Interviewer: The target is the GIY-YIG domain-containing protein from Arthrobacter sp. SW1.

Target sequence: MPFAYMLRCSDGSYYVGSTQNLEIRLAQHQTGEGAAYTRRRRPVELVWFEEYARVDEAFAREKQVQGWSRAKREALIAGRYADLPRLSANRGSHGRQ

Starting nanobody, numbered sequentially: QVQLVESGGGLVQPGGSLRLSCAASGIISRILIAGWYRQAPGKQRELVARSPEYGPPKYADSVKGRFTISRDNDKSTVYLQMNSLKPEDTAVYYCNILVQNRVDFRTENSWGQGTQVTVSS

Backbone model:
Amino acid sequence: MPFAYMLRCSDGSYYVGSTQNLEIRLAQHQTGEGAAYTRRRRPVELVWFEEYARVDEAFAREKQVQGWSRAKREALIAGRYADLPRLSANRGSHGRQ
Amino acid sequence: QVQLVESGGGLVQPGGSLRLSCAASGIISRILIAGWYRQAPGKQRELVARSPEYGPPKYADSVKGRFTISRDNDKSTVYLQMNSLKPEDTAVYYCNILVQNRVDFRTENSWGQGTQVTVSS
């Protein structure tokens, strides 16, 4: 089952990814087998995720969220997904971790 | 470890209703994803309903409008309300829960042993 997800790392930064098996991928991140970025910033906490019917949809969402500012990512977490506020500022802006 | 106990299955006439319950026990901090699956004899297990911690639930097309997944986080219990039951809904229904431990953030994917639902005229 495809998911896009976001982790809060031990240094307060965020990591965004996608996977077809959320349980396995989360375990990989916690054991240091996930990504170089999260390996040095463990433990990590799952703070947002969203299920998709297709792999390409989850990947597209991952890339979209990776491009968001920290403020937009935090709004996503605070909005609890279903009622995410539409942020109108700077549609062309690039937020980078 | 998390243990799941399903209940609420049984025999019902077409058009009837049942409410399945899945009670989780053990050290549980967060239910990330709750779901119901079913398996008829000779068929693959299929998704019926899935509810992430946040966001809308998803349903199989065959049950949309008739089934509702819900949960009570205070009781660590997941429900499936099944209305307008049809013979084709006859199957063993399984609860599936992905949980996250509040202390170490480890996750566990758990399955119940299943409860039989039989819809026959």

Designer: All structures and effects here are computed predictions, not measurements.

Interviewer: What does L32G, in the binder's CDR1, do to binding?

Designer: It weakens predicted binding. Neither version has a reliable docked position, so contacts can't tell us why. The starting design remains the parent sequence.

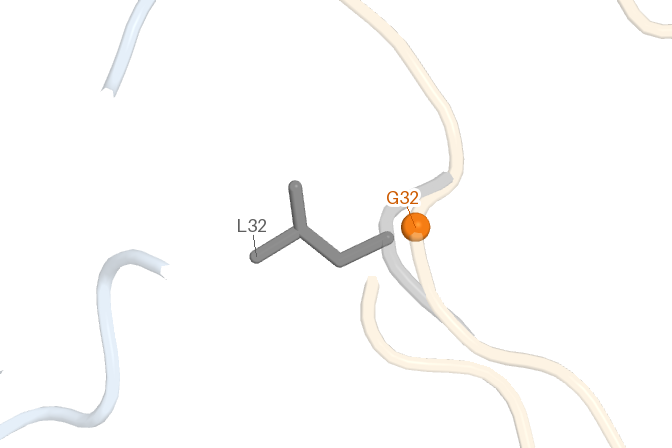
L32G, with the old binder laid onto the new pose: old side chain gray, new orange, and no target residue (blue in other close-ups) near enough to draw. Throughout, dashed lines are the polar contacts of just the one model drawn; the text follows the consensus of the predictions, so the two can differ.

Interviewer: Does L98F, in CDR3, make the binder less effective?

Designer: No, it's predicted to be more effective. With leucine the placement is uncertain, whereas F98 settles against the target's helical L22, E23 and L26. The broader ring probably covers that largely nonpolar patch better. The swap is kept.

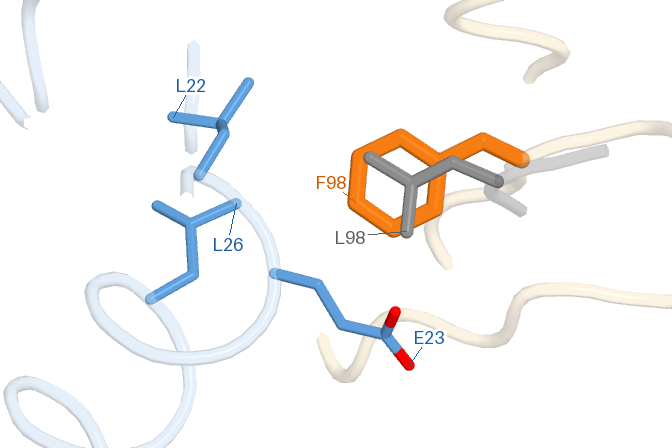
L98F with target L22, E23 and L26.

Interviewer: Is the CDR3 mutant N109H an improvement over the new parent sequence?

Designer: Yes, a predicted improvement. Asparagine only grazes target E23, while histidine rests against it, perhaps because its polar ring offers more surface. The binder's Y54 also gains contact with target I77. H109 carries forward.

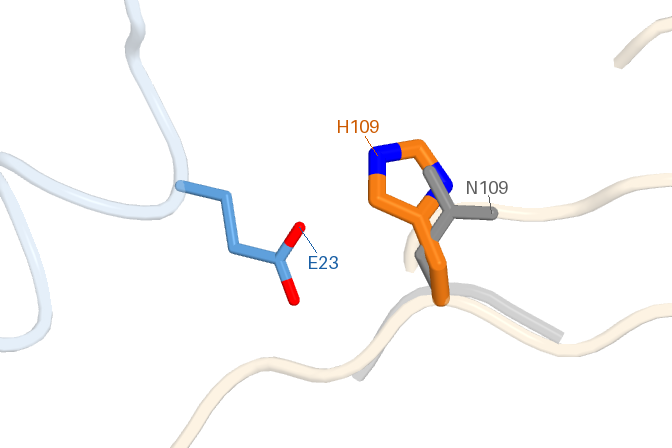
N109H with target E23.

Interviewer: What does E53F, in CDR2, do?

Designer: It sharply weakens predicted binding. Both glutamate and phenylalanine lie against target F49, so the contacts don't explain the drop. E53 stays.

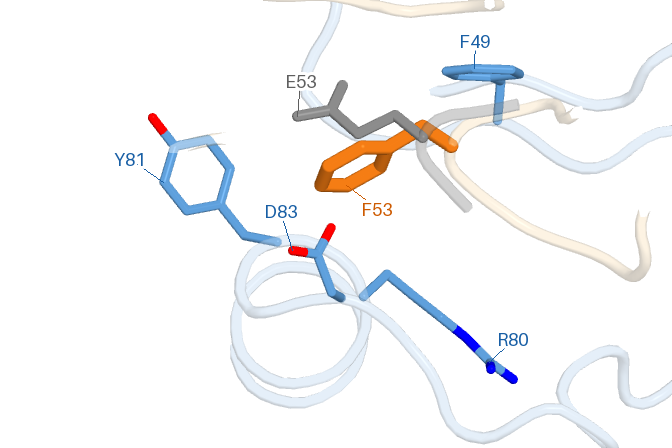
E53F with target F49, R80, Y81 and D83.

Interviewer: Does R50S, also in CDR2, make the binder less effective?

Designer: Yes, less effective in the model. R50 forms a salt bridge with target E51. Serine, short and uncharged, makes no lasting contact, and binder Y54 stops packing against target I77. The lost charge pair likely matters, and we keep arginine.

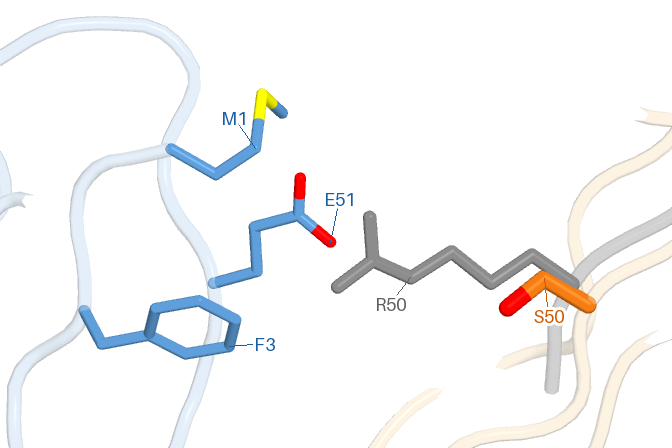
R50S with target M1, F3 and E51.

Interviewer: Does Y54L, in the same loop, improve on the parent sequence?

Designer: No, it's predicted to be a big step backward. Y54 hydrogen-bonds to the target backbone at V47 and I77 and nestles against W48, F49 and I77. Leucine merely brushes W48, F49 and E50. Tyrosine's ring and hydroxyl seem suited to spanning strand and helix here.

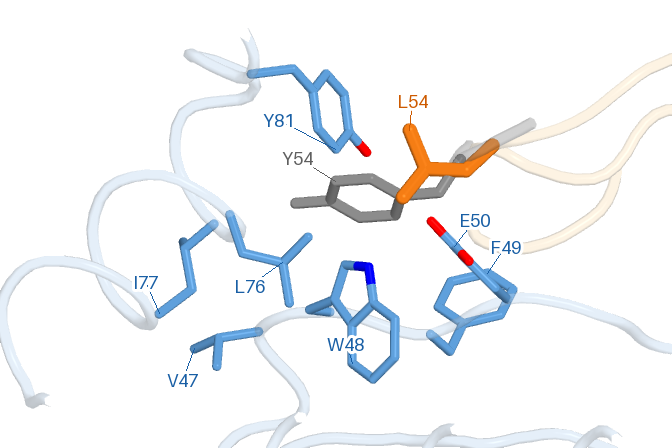
Y54L with target V47, W48, F49, E50, L76, I77 and Y81.

Interviewer: What happens with D104R, in CDR3?

Designer: Predicted binding falls steeply. D104 only skims target Q30 and P43, yet the arginine mutant has no dependable placement. The charge reversal or extra bulk may disturb the loop, but such light contacts don't establish a cause.

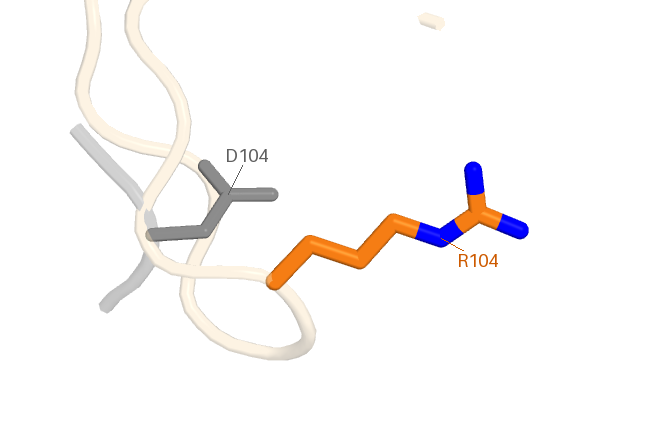
D104R, with no target residue near enough to draw.

Interviewer: Does E53L, back in CDR2, leave the binder less effective?

Designer: Yes, the model finds it less effective. Leucine has less contact with target F49 than glutamate does, and binder Y54 loses its hydrogen bond to target I77. The gains don't compensate: binder R30 forms a salt bridge with target E45, and binder P52 and Y54 pack against target F49 and V47, respectively. Both hydrophobic replacements fare worse, suggesting position 53 prefers a polar or acidic residue.

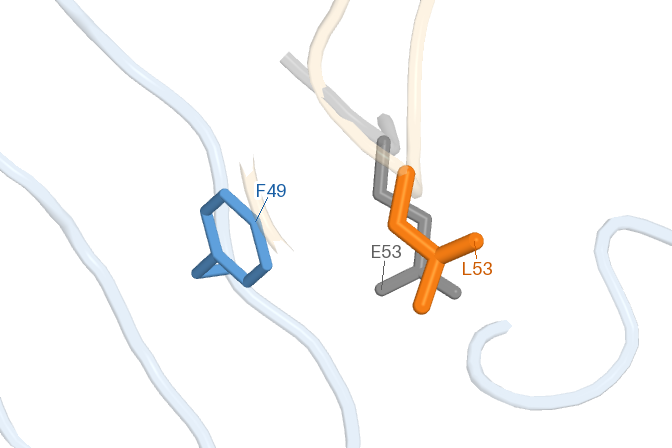
E53L with target F49.

Interviewer: Is F105M, in CDR3, an improvement?

Designer: No, it's a major predicted setback. F105 lies across target P43, V44 and E45, where a loop enters a strand. With methionine, the binder can't be placed reliably, so a flexible hydrophobic chain apparently can't replace the flat ring.

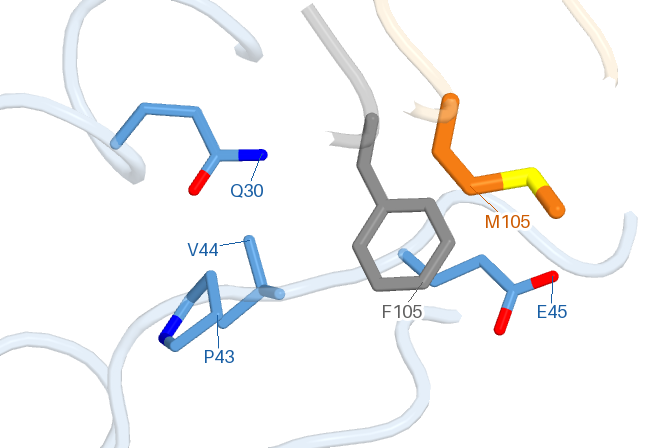
F105M with target Q30, P43, V44 and E45.

Interviewer: And what does F105N do?

Designer: It greatly weakens predicted binding, again leaving the docking uncertain. Small, polar asparagine presumably can't reproduce phenylalanine's cover of target P43 through E45. F105 stays.

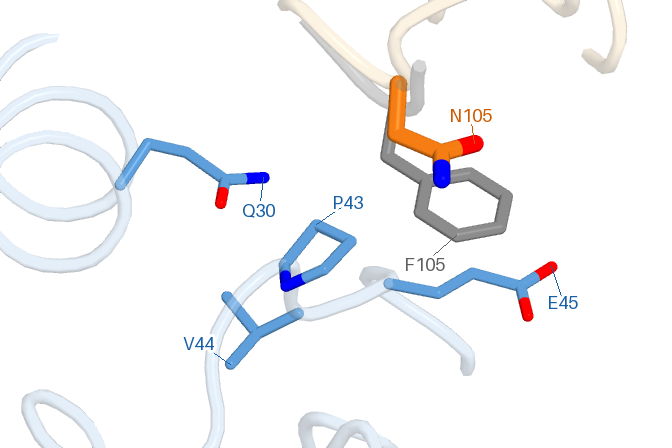
F105N laid onto the parent sequence's pose, with target Q30, P43, V44 and E45.

Interviewer: Does P57T, in CDR2, make the binder less effective?

Designer: No, more effective by prediction. Neither residue touches the target consistently, and binder K58 even loses its salt bridge with target E51, so contacts don't account for the gain. Removing proline might let the loop relax. T57 joins F98 and H109 in the parent sequence.

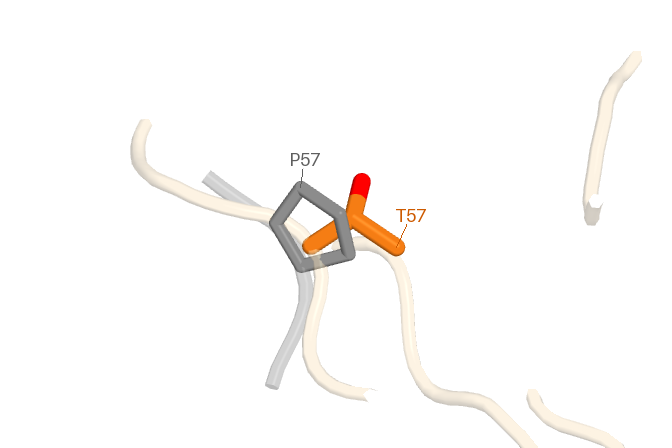
P57T, with no target residue near enough to draw.

Interviewer: Is F105G an improvement on that parent sequence?

Designer: No, it's a long step backward in the model. Glycine removes the side chain that covers target P43, V44 and E45, and no trustworthy pose remains. As with methionine and asparagine, the missing ring is the likely reason.

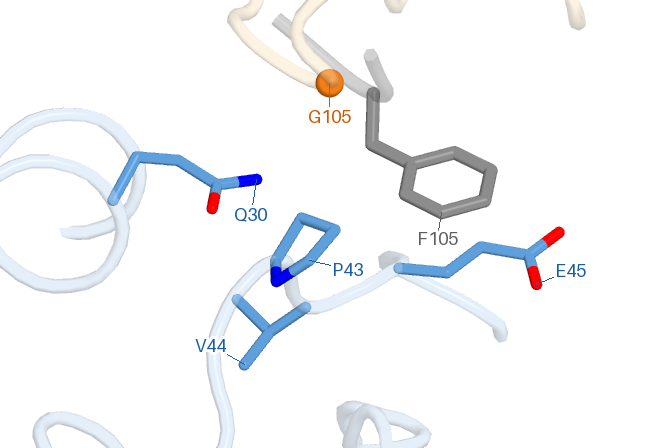
F105G laid onto the parent sequence's pose, with target Q30, P43, V44 and E45.

Interviewer: What does R30P, in CDR1, do to binding?

Designer: It weakens predicted binding severely. R30 hydrogen-bonds to the backbone of target L46, whereas proline makes no steady contact. Binder L32 also leaves target L46, and binder Y54 loses its hydrogen bonds to target V47 and I77. A new hydrogen bond from binder H109 to target E23 doesn't make up for that. Rigid proline may reshape the loop.

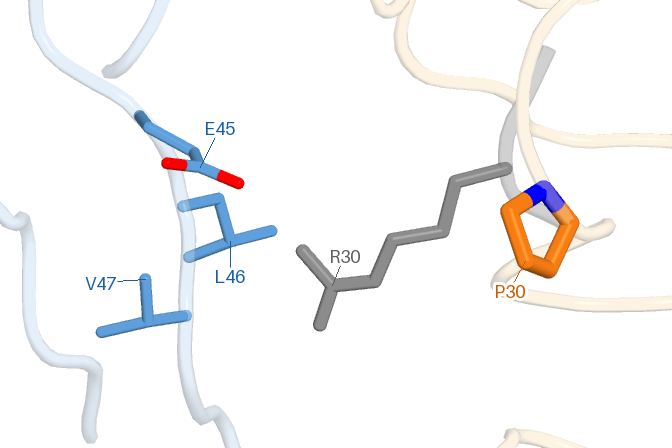
R30P with target E45, L46 and V47.

Interviewer: Does R30Y make the binder less effective?

Designer: No, it's predicted to be about equally effective. Tyrosine trades the bond to target L46 for packing against target R80 and L84. Binder E53 gains a salt bridge with target R80, while binder Y54 loses its hydrogen bond and packing with target I77. These changes seem to balance, so the L46 bond looks replaceable. The parent sequence keeps R30.

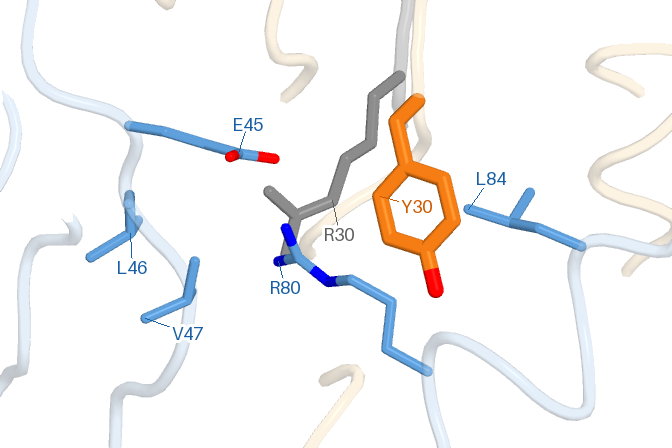
R30Y with target E45, L46, V47, R80 and L84.

Interviewer: Is L32I, also in CDR1, an improvement?

Designer: No, it's predicted to be much worse. L32 fits against target L46 and F49, but with isoleucine the placement becomes unreliable. Isoleucine is similarly hydrophobic but branches nearer the backbone. Given glycine's earlier result too, leucine's particular shape probably matters.

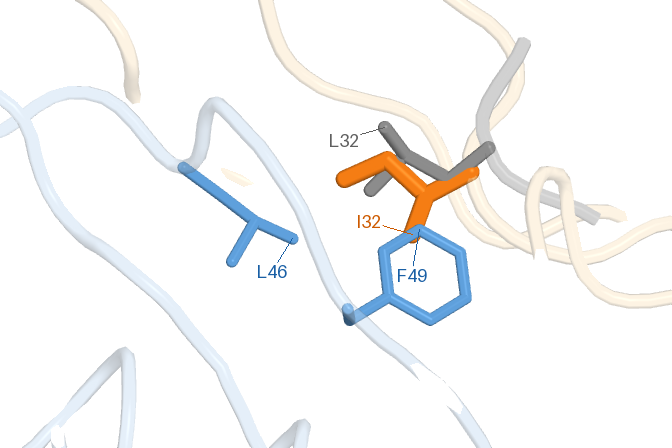
L32I with target L46 and F49.

Interviewer: What does V103G, in CDR3, do?

Designer: Nothing notable; predicted binding holds steady. Neither residue keeps contact with the target, which may explain the tolerance. V103 is retained.

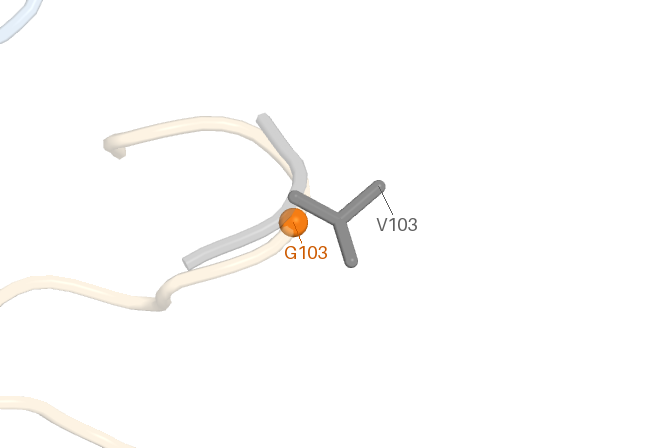
V103G, with no target residue near enough to draw.

Interviewer: Which design comes out best overall?

Designer: The one carrying P57T/L98F/N109H. It has a confident modelled interface and is predicted to bind far better than the start.

Final sequence: QVQLVESGGGLVQPGGSLRLSCAASGIISRILIAGWYRQAPGKQRELVARSPEYGPTKYADSVKGRFTISRDNDKSTVYLQMNSLKPEDTAVYYCNIFVQNRVDFRTEHSWGQGTQVTVSS

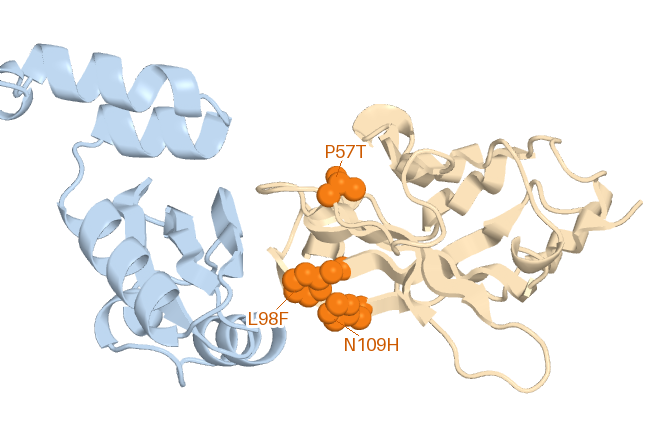
The final complex, with the target pale blue, the binder pale orange and the changed side chains as orange spheres.

Interviewer: What does this target want from a binder?

Designer: The predictions favor well-placed rings: phenylalanine at binder position 98 against the target's L22 to L26 helix, histidine at 109 against target E23, phenylalanine at 105 over target P43 to E45, and tyrosine at 54 reaching target V47, W48, F49 and I77.

They also favor leucine at 32 against target L46 and F49, and arginine at 50 paired with target E51. Position 53 does best with glutamate, 57 prefers threonine to proline, and 30 accepts arginine or tyrosine. Binder I33, Q100 and T107 contact the target too, but are untested.

The predictions argue against giving up the ring at 54 or 105, and against leucine or phenylalanine at 53, serine at 50, proline at 30, arginine at 104, and glycine or even isoleucine at 32.